The binder covered a stretch of β-strands on bacterial large ribosomal subunit protein uL22, where exposed phenylalanines lie between a lysine-rich patch and a glycine-rich turn.

Target: MIAKAKAFFVRISPYKLRLVADLVRGKNAEEALRTIPFVNKKGAKIVGEVLKSAIANAMNEGDASLHEDELFISRIIVDGGPTMARFKAGAQGRVKPFKHRTSHICIELDRKKN

Starting nanobody (VHH): QVQLQESGGGLVQAGGSLRLSCAASGSIFSIGILTWYRQAPGKQREWVATMNKKGRTEYASSVEGRFTLSRDNAKNTVYLQMNSLKPEDTAVYYCNLWLKNDDYWGQGTQVTVSS

Predicted starting complex, target first:
């Protein structure tokens, strides 16, 4: 493991976020960062921002011979966060409660062996 | 570098209380994010509570109102006060510190709540 990044309390359910995480798990980091903006899923923006942060951390903390194209996504971990009570307008202009799930996500990068 | 040590676990009857401690090797809780997780046998790890750098706390709905985080900066320790314990709270409890883009984990402390 070369570097990682986390986001806490992101406003998406763990199930939905894991669906996007599965699309990029194990892939080349630069390739994933290039393709994620075209993924039409709510979690794609979140995964993209955390991935960008992890790449930046790797480039700042890695040795001088490390090239960005050598990084791959070695792990993505999605934990459940708090379930929050939220409100939205109803049909008659009333505010009604609903529950909204949150998540914590960590992306780990490592250097490719090939 | 950073070492975390959990303590305070044990066996307690339902309705009882325990206070878990997470002690660190330096004055680092004001510059990192501390999280308690728990893992029961055969289950996935569950987020329990988080304290941010400024001391603001958030809790899982399953423990809100029963568990309280607090911090003693002089002792470099964060406490998890667990009241009104239920058998469902039985798990190994882990503290985690997210600091300078890295995770630091304790070894865990067993909490067992008997009915």
């Amino acid at each position: 493991m070369i570097a990682k990044a986390k986001a806490f309390f992101v406003r998406i359910s763990p199930y939905k976020l894991r669906l996007v995480a599965d699309l990029v798990r194990g892939k080349n980091a630069e390739e994933a960062l290039r393709t994620i903006p075209f993924v039409n899923k709510k979690g794609a923006k979140i995964v993209g921002e955390v991935l960008k942060s992890a790449i930046a951390n790797a480039m700042n903390e890695g040795d001088a011979s490390l090239h960005e194209d050598e990084l791959f996504i070695s792990r993505i971990i999605v934990d459940g966060g708090p379930t929050m009570a939220r409100f939205k307008a109803g049909a008659q202009g009333r505010v009604k409660p609903f529950k909204h799930r949150t998540s914590h996500i960590c992306i780990e990068l490592d250097r490719k062996k090939n | 570098q950073v070492q975390l040590q959990e303590s305070g676990g044990g066996l307690v009857q339902a309705g009882g209380s325990l206070r878990l401690s997470c002690a660190a090797s330096g004055s680092i809780f004001s510059i990192g994010i501390l999280t308690w997780y728990r893992q029961a046998p055969g289950k996935q790890r569950e987020w329990v509570a988080t304290m941010n750098k400024k001391g603001r706390t958030e809790y899982a709905s399953s423990v809100e109102g029963r568990f309280t985080l607090s911090r003693d900066n002089a002792k470099n320790t964060v406490y998890l006060q667990m009241n009104s314990l239920k058998p469902e709270d039985t798990a190994v409890y882990y503290c985690n510190l997210w600091l300078k883009n890295d995770d630091y984990w304790g070894q865990g402390t067993q909490v067992t709540v008997s009915s």

Numbering runs sequentially along each chain, not by an antibody scheme. Every structure here was predicted, and every binding outcome was computed from those models, not measured.

At the start, the binder's CDR3 laid W98 across target K4, A5, K6 and F8, with D102 and D103 pairing with the lysine patch. Binder I33 met F8, while T50 and E58 met F9. In the framework, W47 covered target F9, G80 to P82 and H104, and Y37 and R45 engaged D79. Each step was compared with the incumbent, the best design so far, and all substitutions were in the binder.

## Step 1: CDR3

N96Q+D103Y replaced an asparagine that grazed target K6 and an aspartate salt-bridged to K4 and K6. The way I see it, this was a loss for predicted binding. No reliable pose emerged, plausibly because tyrosine lacks the charge to pair with lysines, though N96Q may have contributed.

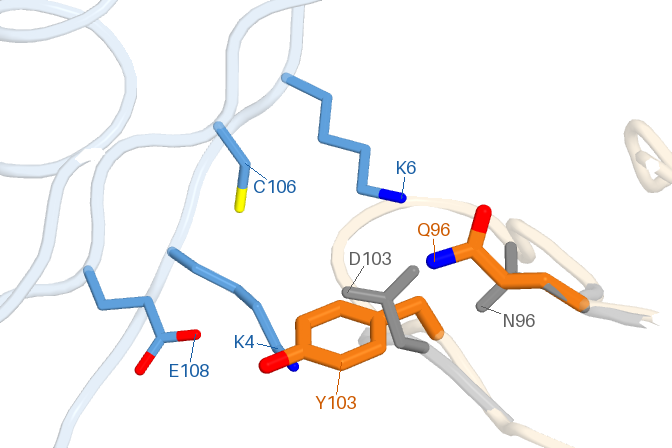
D103Y+N96Q overlaid on the earlier pose, with old side chains gray, new ones orange and target K4, K6, C106 and E108 blue. Only one of the repeated predictions is pictured each time, with dashes for its possible hydrogen bonds; only those that persist from model to model count as bonds in the text.

## Step 2: CDR1 and CDR3

I31K+D102E changed an isoleucine with no consistent target contact and an aspartate salt-bridged to target K4. Put simply, the pair was predicted to make the binder stick more tightly, and it became the incumbent. K31 found no lasting partner, while E102 gave up the bridge and sat near the like-charged target E61. These contacts did not explain the gain.

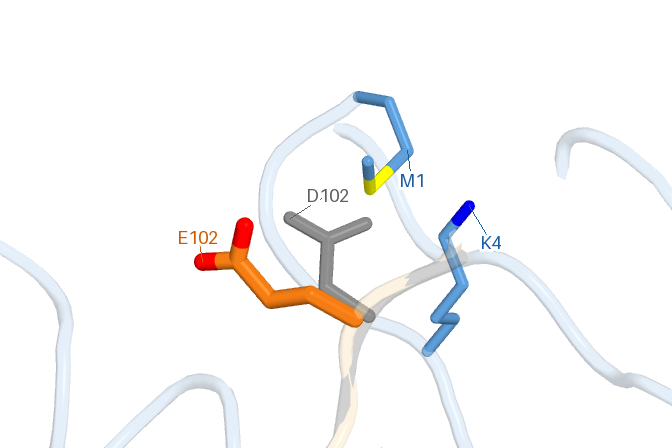
D102E with target M1 and K4.

## Step 3: CDR3

W98D+N101E put acids in place of the tryptophan spanning target K4 to F8 and an asparagine now only brushing K4, N57 and E61. Think of this as a large downgrade to modelled binding. The binder had no dependable placement. Aspartate could probably not replace the broad ring that covered F8 and the lysine stems, whatever its charge offered.

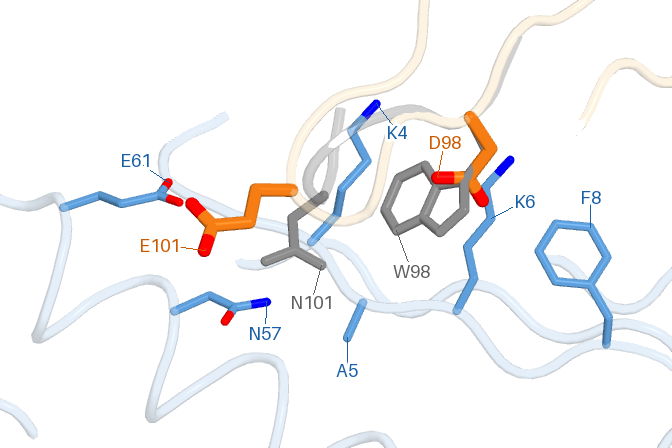
W98D+N101E overlaid on the earlier pose, with target K4, A5, K6, F8, N57 and E61.

## Step 4: CDR2 and CDR3

Y59N+N96Y altered residues in marginal contact with target P82 and K6, respectively. Relative to the incumbent, the pair was predicted to be highly detrimental to binding. Its position on the target was uncertain, and such light original contacts offered little explanation.

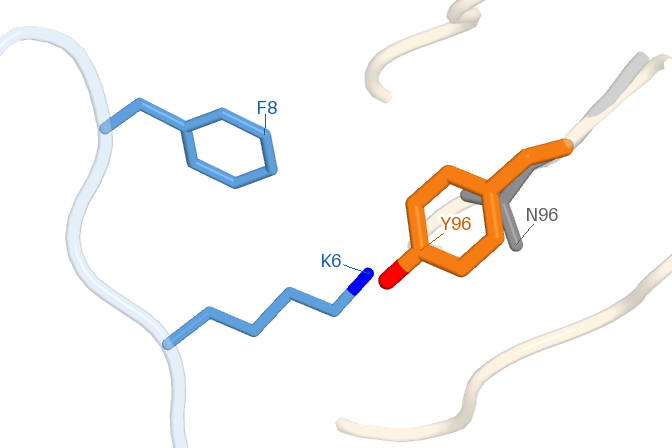
N96Y overlaid on the earlier pose, with target K6 and F8.

## Step 5: CDR2 and CDR3

T50Q+D103S replaced the threonine resting on target F9 and the aspartate bridging K4 and K6. The computed effect on binding was strongly unfavorable, and no convincing complex formed. Serine removed the negative charge, while the longer glutamine may have crowded F9; either could have been responsible.

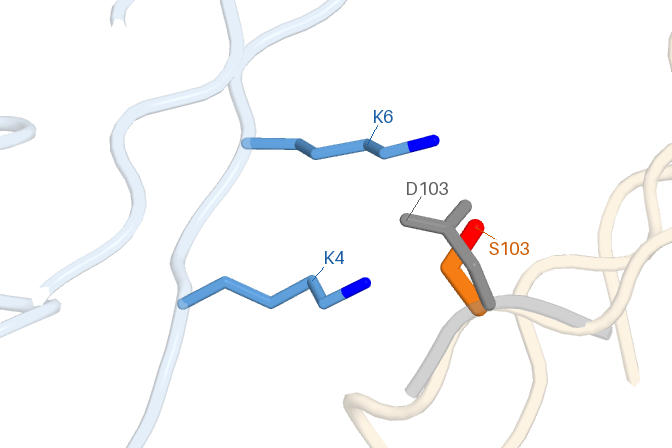
D103S overlaid on the earlier pose, with target K4 and K6.

## Step 6: CDR1 and CDR2

L34M+E58Y changed a leucine without regular target contact and a glutamate lying against target F9. As I read it, this was a heavy loss for predicted binding. The model could not place the binder with confidence. An aromatic ring might seem a natural partner for F9, but tyrosine may have been too bulky here, or methionine may have disturbed the binder's own packing.

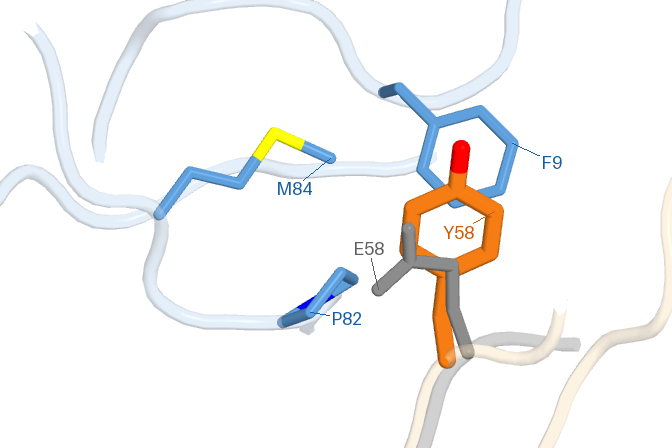
E58Y with target F9, P82 and M84.

## Step 7: CDR3

N101Y+D103Q replaced the asparagine skimming target K4, N57 and E61 and the aspartate paired with K4 and K6. In short, the binder was expected to stick far less tightly. Its pose was unresolved. Glutamine can hydrogen-bond but cannot form a salt bridge, so lost charge was again a candidate cause, alongside the added ring.

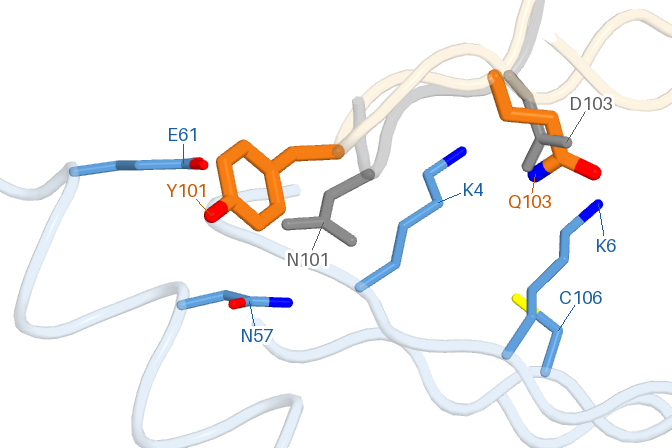
N101Y+D103Q overlaid on the earlier pose, with target K4, K6, N57, E61 and C106.

## Step 8: CDR3

N96L+N101G exchanged asparagines at the fringe of the interface, one by target K6 and the other by K4, N57 and E61. Consider it a steep downgrade to predicted binding. No trustworthy pose remained. With so little direct contact to lose, the cause may have lain in the shape of the loop presenting W98 and D103.

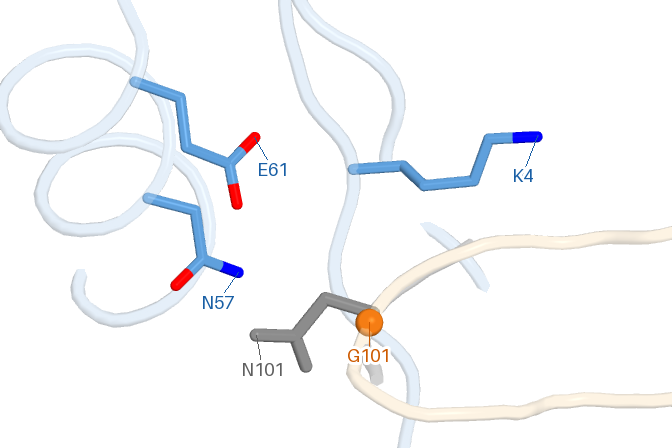
N101G overlaid on the earlier pose, with target K4, N57 and E61.

## Step 9: CDR1

I33L+T35Q changed the isoleucine set against target F8 and a threonine just reaching the same ring. Against the incumbent, this was modelled as very harmful to binding, with no well-defined placement. Both substitutions removed β-branching, a fork close to the backbone, and glutamine added length, which may have spoiled the fit around F8.

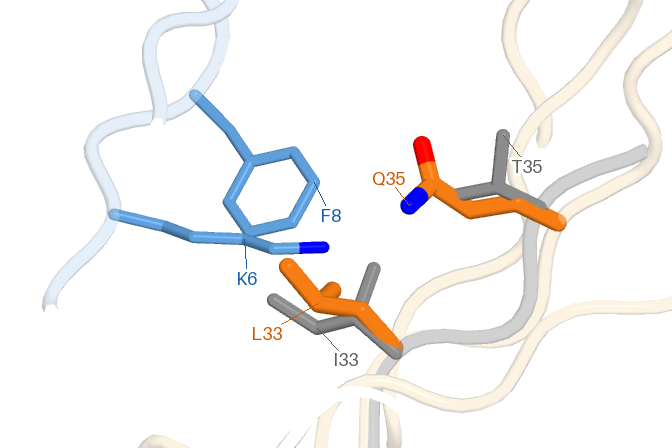
I33L+T35Q overlaid on the earlier pose, with target K6 and F8.

## Step 10: CDR2 and CDR3

E58Y+N101L replaced the glutamate on target F9 and the asparagine glancing off K4, N57 and E61. The predicted effect on binding was sharply unfavorable, and the binder's orientation was unclear. Y58 had now fared badly with different partners, which strengthened the suspicion of crowding without isolating it.

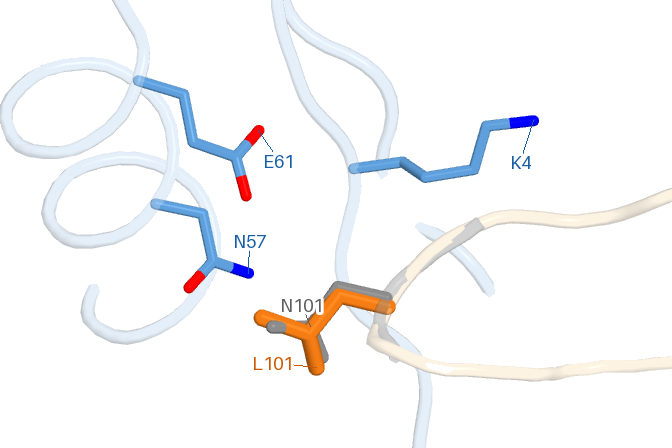
N101L overlaid on the earlier pose, with target K4, N57 and E61.

## Step 11: CDR3

N96D+D103I put an acid at the position grazing target K6 and removed the one bridging K4 and K6. To my eye, this was a major loss for computed binding. No credible pose was found. A carboxylate elsewhere in the loop evidently did not compensate, suggesting that placement mattered more than net charge.

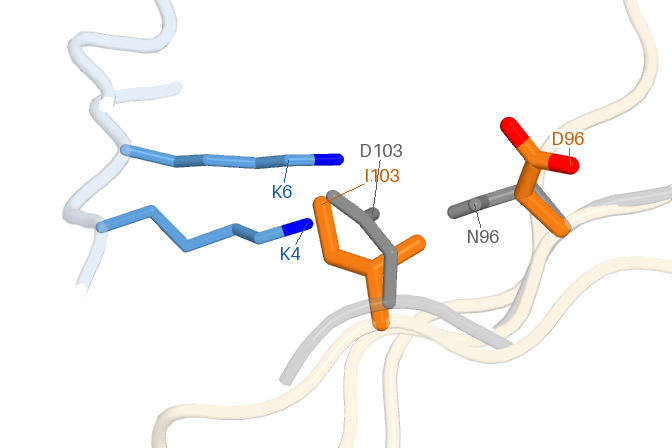
D103I+N96D overlaid on the earlier pose, with target K4 and K6.

## Step 12: CDR1 and CDR2

I33E+K54R changed the isoleucine on target F8 and a lysine with no persistent target contact. Simply put, the binder was predicted to hold on much more weakly. It lacked a reliable placement. The likelier cause was glutamate, since a charge against a nonpolar ring sheds water without gaining a partner.

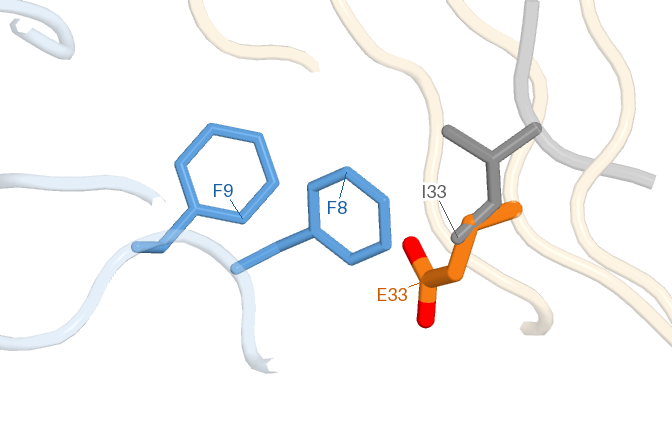
I33E with target F8 and F9.

## Step 13: CDR2

N52D+E58D changed an asparagine with no stable target contact and shortened the glutamate on target F9. Think of this as an upgrade to predicted binding; it became the incumbent.

The pose shifted. D58 kept its contact with F9, packed against target H104 and hydrogen-bonded to T102 and H104, while binder D52 and R56 also came to rest on F9. Binder W47 gained contact with target D79 but lost P82 and its hydrogen bond to H104. Binder R45 lost its salt bridge to D79 and ended up near the like-charged target R75. The shorter acid probably suited the polar side chains beside F9 well enough to offset those costs, although N52D may share the credit.

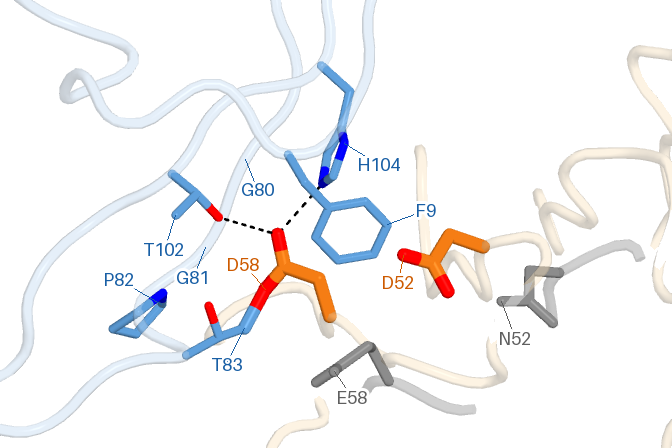
E58D+N52D with target F9, G80, G81, P82, T83, T102 and H104.

## Step 14: CDR2 and CDR3

D52T+N101G replaced the new aspartate on target F9 and the asparagine now just brushing N57. Compared with the incumbent, the pair was expected to be severely detrimental to binding. No pose could be trusted. Threonine may have upset the fit at F9, but G101 had also featured in an earlier loss and could have loosened CDR3.

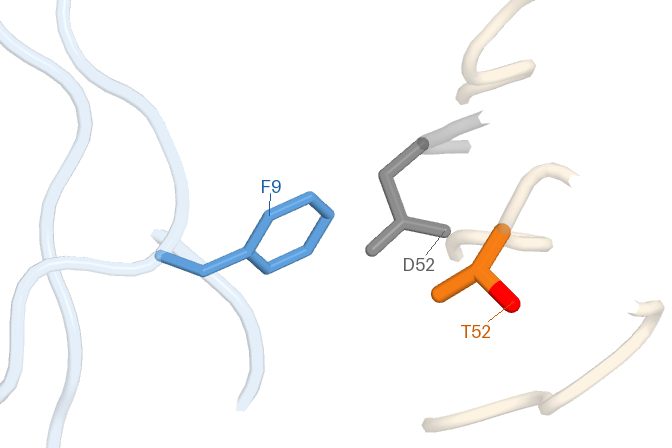
D52T with target F9.

## Step 15: CDR3

N101G+D103E removed the side chain grazing target N57 and lengthened the acid bridging K4 and K6. The modelled effect on binding was very unfavorable, leaving the complex poorly defined. Charge was conserved, so the cause could have been glutamate's extra reach, glycine's flexibility or both.

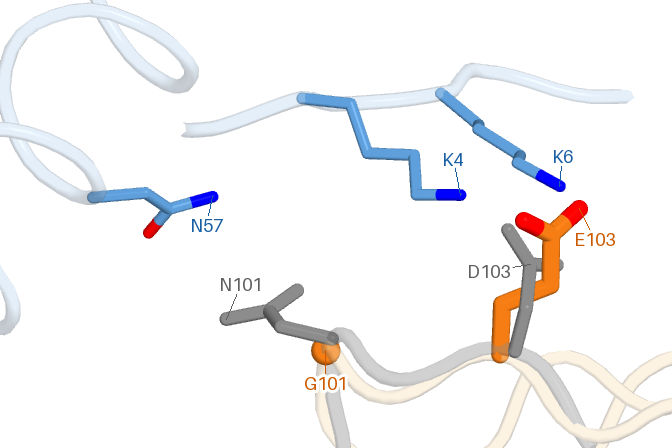
D103E+N101G overlaid on the earlier pose, with target K4, K6 and N57.

## Step 16: CDR2 and CDR3

R56F+N96T replaced the arginine lying on target F9 and the asparagine at the edge of K6. In my view, this was a large loss for predicted binding. The binder found no convincing position. A rigid ring may have fitted F9 less well than arginine's flexible chain, though every variant altering N96 had also lost ground.

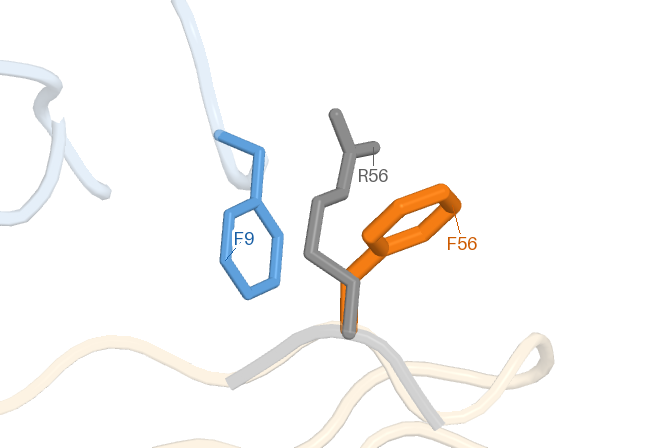
R56F overlaid on the earlier pose, with target F9.

## Step 17: CDR1

I28V+I33V trimmed one isoleucine without steady target contact and another resting on target F8. Put simply, the binder was predicted to stick more tightly, and the pair was kept. V28 still had no regular partner, and V33 still lay against F8. Valine stayed nonpolar and β-branched while taking less room, which may have eased the fit, but the unchanged contacts could not confirm that.

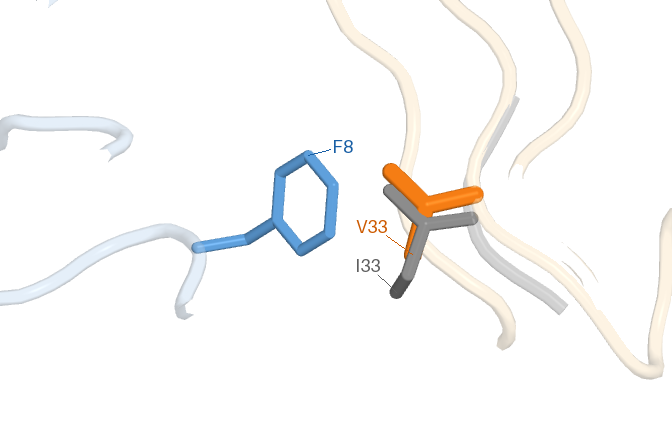
I33V with target F8.

## What the predictions favor

The best design combined I31K+D102E, N52D+E58D and I28V+I33V. Its predicted binding was far better than the starting design's, though the modelled interface was only moderately confident.

Final nanobody: QVQLQESGGGLVQAGGSLRLSCAASGSVFSKGVLTWYRQAPGKQREWVATMDKKGRTDYASSVEGRFTLSRDNAKNTVYLQMNSLKPEDTAVYYCNLWLKNEDYWGQGTQVTVSS

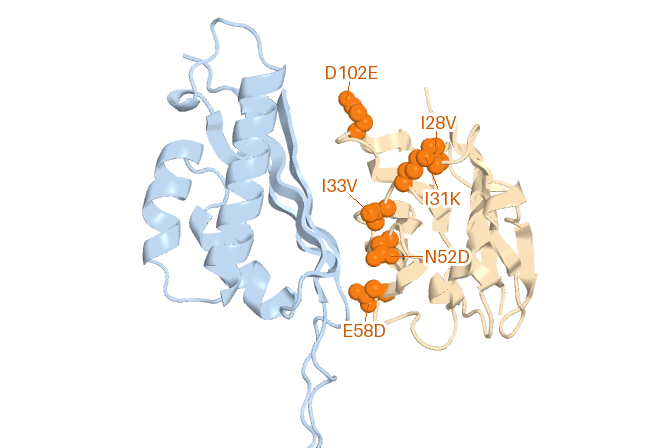
The whole final complex, with the target pale blue, the binder pale orange and side chains that differ from the start as orange spheres.

Because substitutions always came in pairs, the preference at any one position remains an inference. At target K4 and K6, the predictions favored an aspartate at binder position 103 and a broad aromatic at 98 reaching across to F8. F8 also suited a compact, β-branched, nonpolar residue at 33. Target F9 was best served by binder T50, D52, R56 and D58, with the short acid at 58 hydrogen-bonding to target T102 and H104. Framework W47 covered target D79, G80 and H104.

The predictions argued against neutralizing D103, putting acids at 33 or 98, and introducing aromatics at 56 or 58 beside F9. They also favored keeping binder N96 and N101, since every variant that changed either one fared worse despite their light contacts.